# Minibinder interface with ribosomal RNA large subunit methyltransferase H

The target, from Candidatus Schekmanbacteria: MAIRIIWVDKTKQAYLREGISDFVKRIKRFTRLEIVEIASQKYTKNVDVERAKLEESIKIIKSFKNSSFKIVLDSEGEMMDSKAFSAILKKQMIETGREIEFVVGGTYGLNPLVLKRVDKKLSLSAMIINHEMVRLFLLEQIYRGFCIIHKLPYQKD

The starting 63-residue binder: GDDGGSDADEALKDMLFPQMVEATAEFRELLVIYGKAGEFEKMEKAHKRFKKRMKRILARLHQ

Modelled complex:
């Protein structure tokens, strides 16, 4: 039973890095968890954004495990509450025994090749938000999802 | 000894981590509400308050 979270580039804001680390430690009490950081292209004002997105997407696809259930975080994806999200975790990880791989895009988003290779698109807000904040929100939802599955406190619904 | 108090340190972490969860969840939920309503100024205010609250929690958690 394992979760992999794939994202592009390091988390630059220190308070987000610290918060992410703390959530990761707590989630690891429930399951194996790996963060896969894809190196980004160095962006300048002359960089070809579409080529950079493609190269990042190829690296993301190469990092995928064959049999995992793959979810991309996308602002136009399906919004769901924590109970619905926990049901996905339970179905895939406990009932079917599949690993879950989450993908969080970088500043410029994801090439359609990644979108074609995932099983589900998920949204954590009604609007586009900073991709580093999406990382923290994803970890909070995973943590709450396990609390719901195991009937532990700290959920708000 | 400030680093050797494992029971006190564990109790502090157990108290502060739920506050971090609550702060994160509250901000995420506000972004849903404000995003649907187009309340971008309220979102920015919520973001600043969240950042400030998280920094305080994390400073205590990692001291």
């Amino acid at each position: 039973m394992a979760i992999r979270i794939i994202w592009v580039d390091k988390t630059k804001q220190a308070y987000l890095r610290e918060g992410i680390s703390d959530f990761v430690k707590r989630i690891k009490r429930f399951t194996r968890l790996e963060i896969v950081e894809i190196a980004s292209q160095k962006y300048t004002k002359n960089v070809d954004v579409e080529r950079a997105k493609l190269e990042e997407s190829i690296k993301i696809i190469k990092s995928f495990k064959n049999s995992s259930f793959k979810i991309v975080l996308d602002s136009e994806g399906e919004m769901m509450d924590s109970k619905a999200f926990s049901a996905i975790l339970k179905k895939q990880m406990i009932e079917t025994g599949r690993e879950i791989e989450f993908v969080v895009g970088g500043t410029y988003g994801l090439n359609p090749l990644v979108l074609k290779r995932v099983d589900k698109k998920l949204s954590l807000s009604a609007m586009i938000i900073n991709h580093e904040m999406v990382r923290l929100f994803l970890l909070e939802q995973i943590y709450r999802g396990f609390c719901i599955i195991h009937k532990l406190p700290y959920q708000k619904d | 000894g400030d680093d050797g108090g494992s029971d006190a340190d564990e109790a502090l972490k157990d108290m502060l981590f739920p506050q971090m969860v609550e702060a994160t969840a509250e901000f995420r939920e506000l972004l849903v509400i404000y995003g649907k309503a187009g309340e971008f100024e309220k979102m920015e205010k919520a973001h600043k308050r969240f950042k400030k609250r998280m920094k305080r929690i994390l400073a205590r958690l990692h001291q």

The binder's two helices cover a largely helical site, with a nonpolar floor of target Tyr15, Phe23, Met133, Leu136, Phe137 and Tyr143, bordered by charged residues and loops. All structures and effects of sequence changes are computed, not measured.

Each mutant is compared with the parent sequence, the best design up to that point. Residues belong to the binder unless marked as the target's.

## The periphery

In Glu22Asp/Val32Asn, the original Glu22 grazes target Lys156 and Val32 rests on target Met79. Against the parent sequence, this mutant is predicted to be a better binder, and both changes are carried forward. Asp22 only brushes the target, and Glu29 loses its salt bridge to target Arg144. Asn32 stays on target Met79 and hydrogen-bonds to the target Ala126 backbone, a possible source of the gain, although that bond does not persist in later models of the parent.

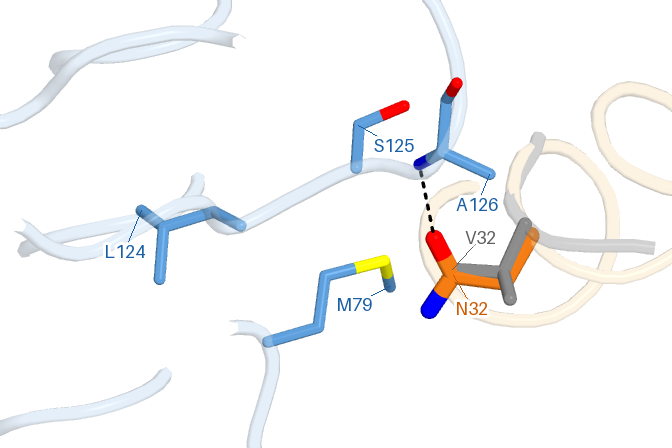
Val32Asn beside target Met79 and Ala126, with the old side chain gray, the new one orange and target residues blue. Here and below, any dashes link polar atoms that lie close in one sampled model; only those that persist from model to model count as bonds in the text.

Asp3Glu/Arg56Asp alters a loop residue and a helix 2 residue, neither in steady contact with the target. Modelled binding is about as good as the parent's, and neither change is kept. The replacements also stay clear of the target, which probably explains the tolerance.

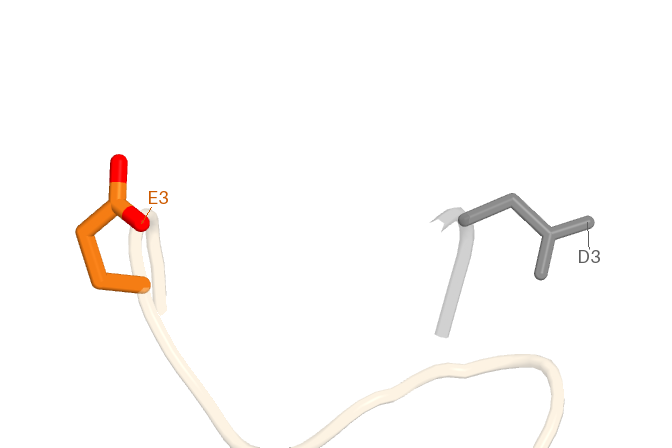
Asp3Glu, with the old binder laid onto the new pose and no target residue near enough to draw.

## Along helix 1

Phe17Tyr/Met20Asn replaces a ring lying against target Asp22, Phe23, Arg26 and Tyr143, and a methionine against target Gly19 and Asp22. The pair severely impairs predicted binding and is discarded. No reliable pose emerges. Both changes put polar groups where nonpolar side chains packed, so either could be responsible.

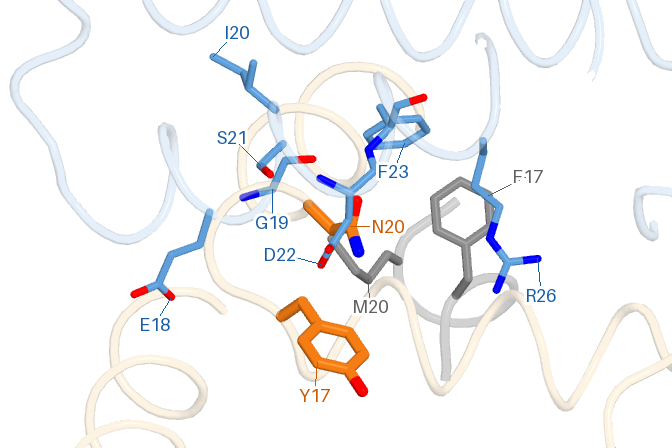
Phe17Tyr/Met20Asn laid onto the earlier pose, near target Gly19, Asp22, Phe23 and Arg26.

In Pro18Glu/Phe27Met, the proline has no lasting target contact, while Phe27 lies against target Met133 and Phe137. We would expect stronger binding from this mutant, which becomes the parent sequence. Glu18 hydrogen-bonds to target Tyr143 and leans on target Tyr154; Met27 retains target Phe137, and Leu61 gains contact with target Asp22. Removing a proline may steady the helix, and flexible methionine may fit more easily, but the contributions are not separated.

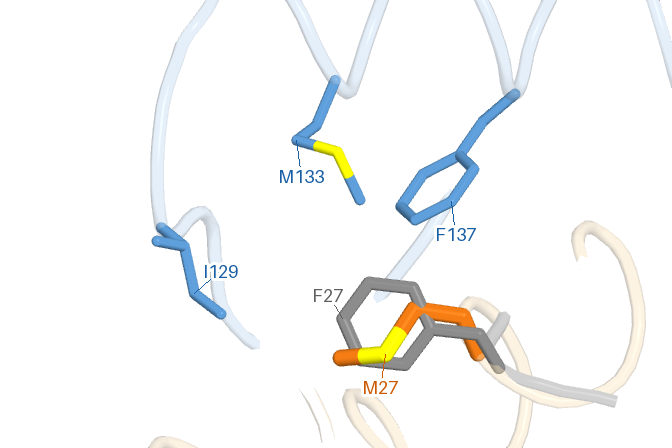
Phe27Met among target Ile129, Met133 and Phe137.

Asn32His/Arg56Asp changes the residue on target Met79 and, again, the noncontacting arginine. Predicted binding is essentially unchanged, so the parent stands. His32 touches target Met79 and Ala126 and hydrogen-bonds to the latter's backbone, while Asp56 stays clear. This edge apparently accepts either polar side chain.

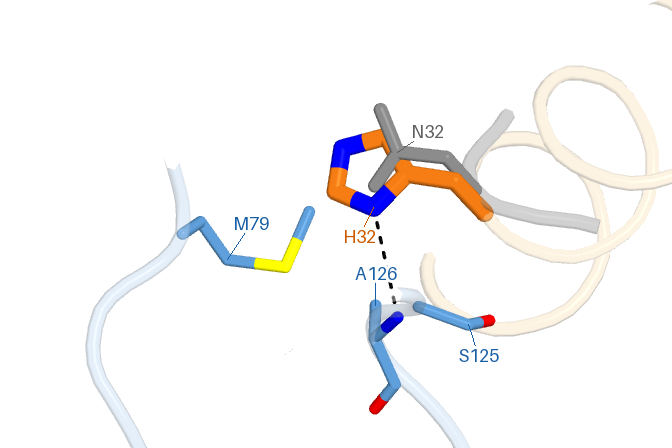
Asn32His beside target Met79, Ser125 and Ala126.

## The helix 2 face

His47Leu/Leu58Lys replaces a histidine on target Ile129 and Met133 and a leucine on target Tyr15 and Glu18. The modelled complex weakens drastically, and the pair is dropped. No pose is predicted with confidence. A charge may be costly where leucine covered the target's aromatic ring, although losing the histidine could also matter.

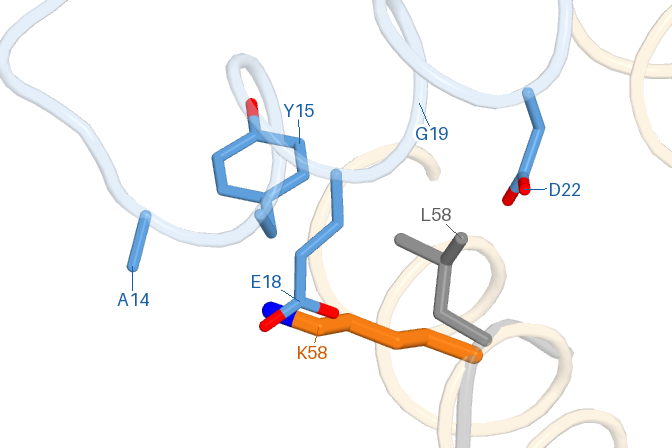
Leu58Lys laid onto the earlier pose, near target Tyr15, Glu18 and Gly19.

Leu58Met/Leu61Pro alters the same leucine and another that rests on target Asp22. This mutant is predicted to be a poorer binder than the parent and is not kept. Met58 touches target Glu18 and Gly19 but leaves target Tyr15, Pro61 makes no steady contact, and His62 loses its contact with target Glu18 and hydrogen bond to target Asp22. Proline plausibly frays the helix end, compounding the lost packing.

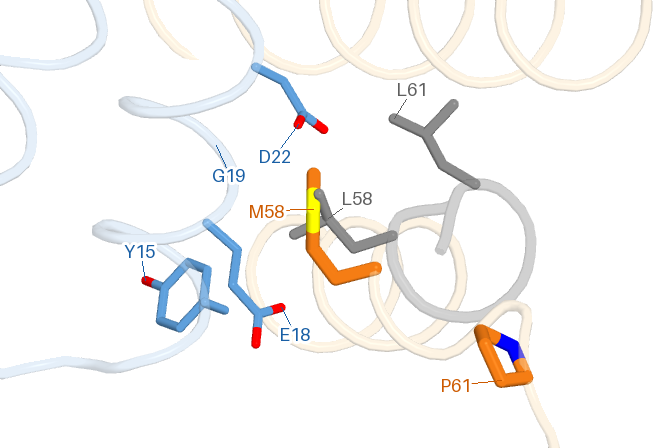
Leu58Met/Leu61Pro near target Tyr15, Glu18, Gly19 and Asp22.

In Asp14Glu/Phe50Arg, the aspartate forms a salt bridge with target Arg26 and the phenylalanine covers target Met133 and Leu136. The target is expected to be bound far less well, and the parent stands. The model finds no dependable pose. Because Asp14Glu conserves charge, arginine on a nonpolar patch is the likelier cause.

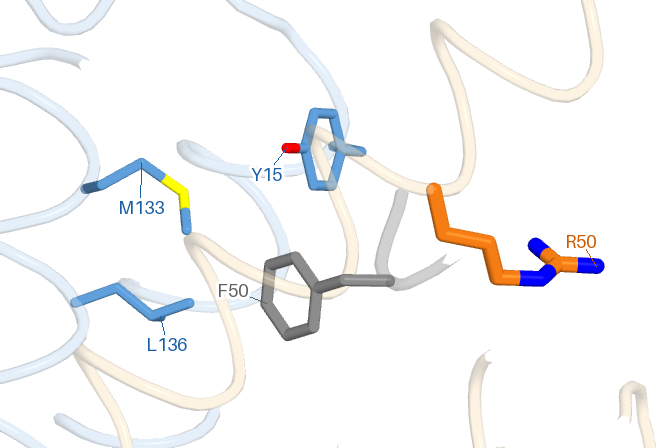
Phe50Arg laid onto the earlier pose, near target Tyr15, Met133 and Leu136.

Phe40Tyr/Phe50Tyr adds hydroxyls to the ring on target Met127 and the ring on target Met133 and Leu136. The pair has little effect on predicted binding and is not adopted. Tyr50 keeps both partners, suggesting that an uncharged ring suffices there. Tyr40 loses steady contact at no evident cost.

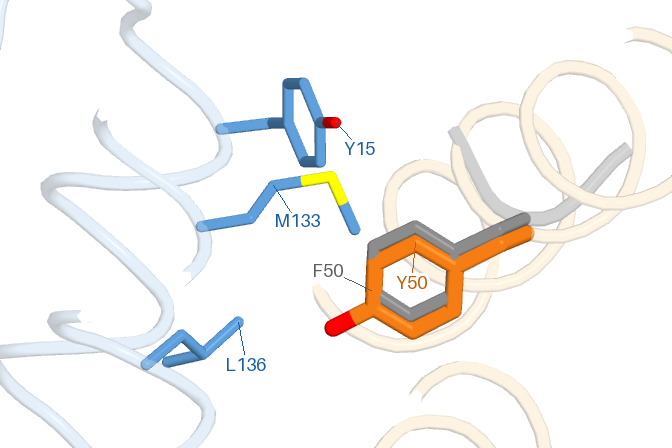
Phe50Tyr beside target Tyr15, Met133 and Leu136.

## The central interface and its flanks

Phe17Ala/Phe40Leu shrinks the ring beside target Phe23 and Tyr143 and the ring on target Met127. We would expect much weaker binding, so neither change is kept. Leu40 still meets target Met127, but Ala17 only skims target Asp22 and Arg26. Glu18 gives up its hydrogen bond to target Tyr143 and displaces Asp14 as the partner of target Arg26. The space vacated at position 17 probably drives the loss.

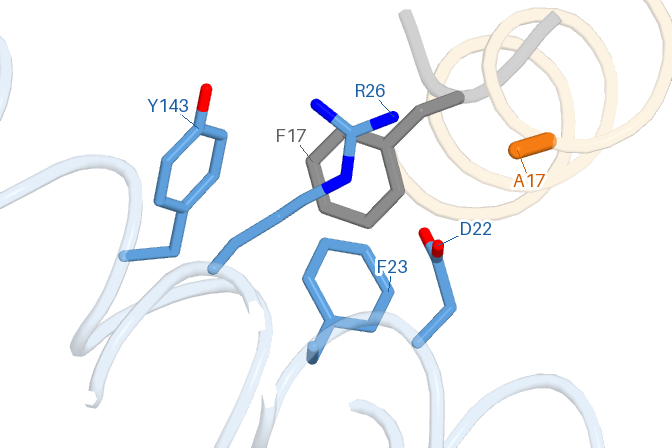
Phe17Ala facing target Asp22, Phe23, Arg26 and Tyr143.

Val21Ile/Met27Phe enlarges a valine on target Phe23 and Tyr143 and restores the ring where methionine meets target Phe137. Predicted binding is impaired, and the parent is retained. Ile21 keeps its partners and Phe27 regains target Met133, yet Glu18 loses its hydrogen bond, Leu31 leaves target Ile129 and His62 leaves target Glu18. Extra bulk at either position may shift the binder's seating.

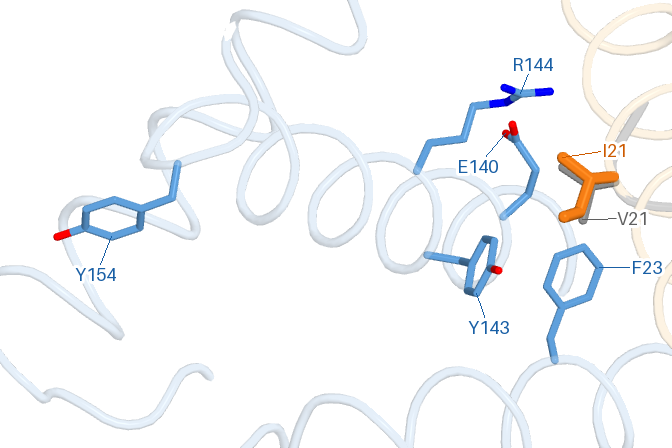
Val21Ile near target Phe23, Glu140 and Tyr143.

Glu18Asp/Ala25Asp shortens the glutamate that reaches target Tyr143 and Tyr154 and replaces an alanine grazing target Glu140. The modelled complex holds about as well as before, and the parent stands. Asp18 makes no steady contact, and Arg28 loses its salt bridge to target Glu140. Asp25 touches target Arg144 and Glu140, despite the latter's like charge. The lost polar contacts seem dispensable, unless the new packing offsets them.

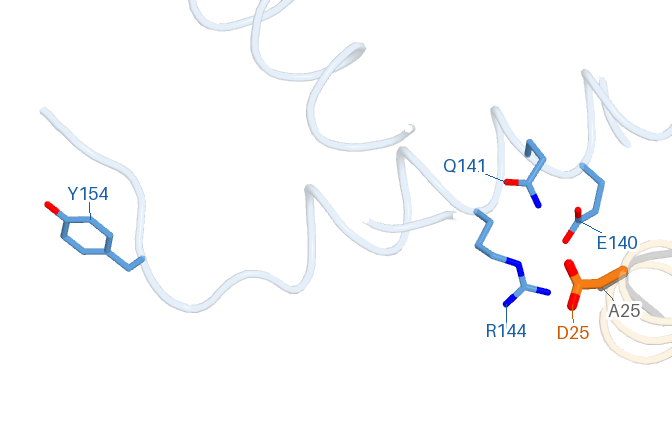
Ala25Asp near target Glu140 and Arg144.

Glu18Asp/Arg28Tyr combines the same shortening with replacement of the arginine that lies on target Phe137 and Gln141 and pairs with target Glu140. The mutant is predicted to be a poorer binder and is set aside. Asp18 makes only glancing contact. Tyr28 keeps target Phe137 but trades the other partners for packing and a backbone hydrogen bond at target Leu124. Since Asp18 was tolerated in the previous mutant, the rigid tyrosine is the likelier cause.

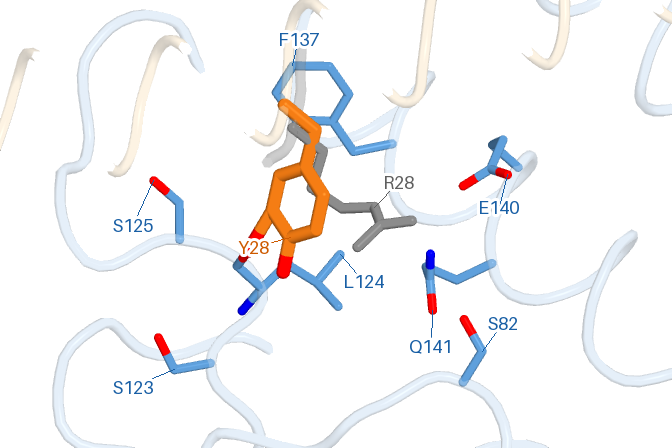
Arg28Tyr among target Leu124, Phe137, Glu140 and Gln141.

Met20Ile/Met43Leu replaces one methionine on target Gly19 and Phe23 and another on target Met127 and Ile129. The target is expected to be bound about equally well, and the changes are not kept. Ile20 retains only target Phe23, and Leu43 just brushes its partners. Nonpolar character may matter more here than exact reach.

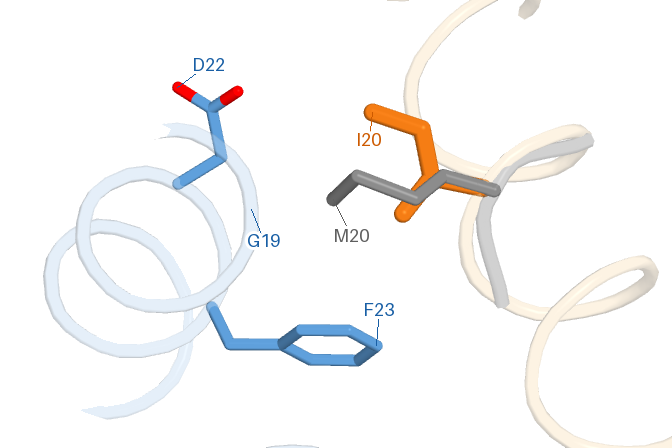
Met20Ile beside target Gly19, Asp22 and Phe23.

Asp22Phe/Thr24Tyr places rings at a position without steady contact and at a threonine nestled against target Leu136, Phe137 and Glu140. The pair sharply impairs predicted binding and is discarded. No credible pose results. Tyrosine probably cannot fit the threonine's space, though Phe22 may contribute.

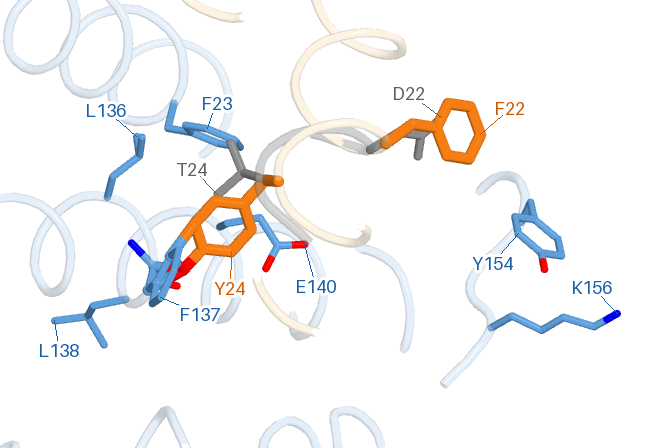
Asp22Phe/Thr24Tyr laid onto the earlier pose, near target Phe23, Leu136, Phe137, Glu140 and Tyr154.

Phe17Thr/Asp22Asn replaces the ring against target Asp22, Phe23, Arg26 and Tyr143 and neutralizes the noncontacting aspartate. We would expect far weaker binding, and the parent stands. Thr17 touches only target Arg26, to which it hydrogen-bonds, and Asn22 stays clear. The Asp14 salt bridge and Glu18 hydrogen bond disappear. As with alanine, a small side chain apparently cannot replace the ring's packing.

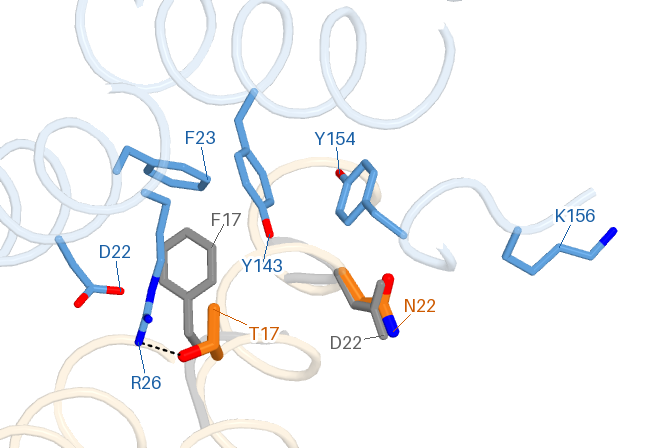
Phe17Thr/Asp22Asn near target Asp22, Phe23, Arg26 and Tyr143.

## The interface as a whole

The best design carries Pro18Glu/Glu22Asp/Phe27Met/Val32Asn and is predicted to bind far better than the starting binder, with a confidently modelled interface.

Its sequence: GDDGGSDADEALKDMLFEQMVDATAEMRELLNIYGKAGEFEKMEKAHKRFKKRMKRILARLHQ

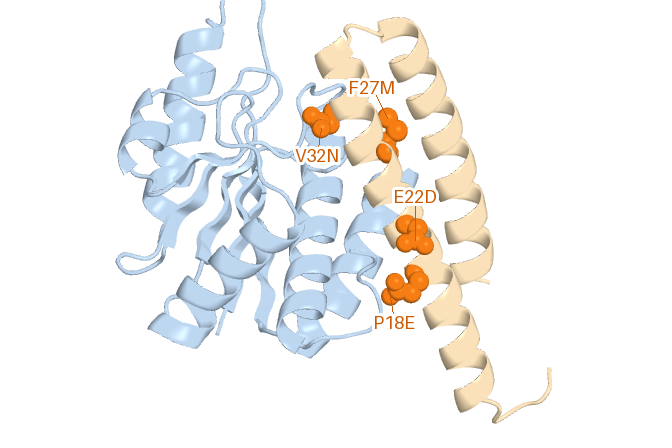
The final complex, with the target pale blue, the binder pale orange and side chains differing from the start as orange spheres.

Because the changes came in pairs, preferences at single positions are inferences. On helix 1, the predictions favor phenylalanine at 17 against target Phe23 and Tyr143, a nonpolar residue at 20, compact side chains at 21 and 24, and methionine at 27 on target Phe137. Arginine suits 28, beside target Glu140, while 18 accepts either acid and 32 takes asparagine or histidine. On helix 2, they favor an uncharged aromatic ring at 50 over target Met133 and Leu136, retaining His47, and leucines at 58 and 61 against target Tyr15 and Asp22, respectively. Positions 40 and 43 are more forgiving.

They disfavor shrinking Phe17, adding bulk at 21, 24 or 27, placing charge on the nonpolar floor, and introducing proline near the end of helix 2.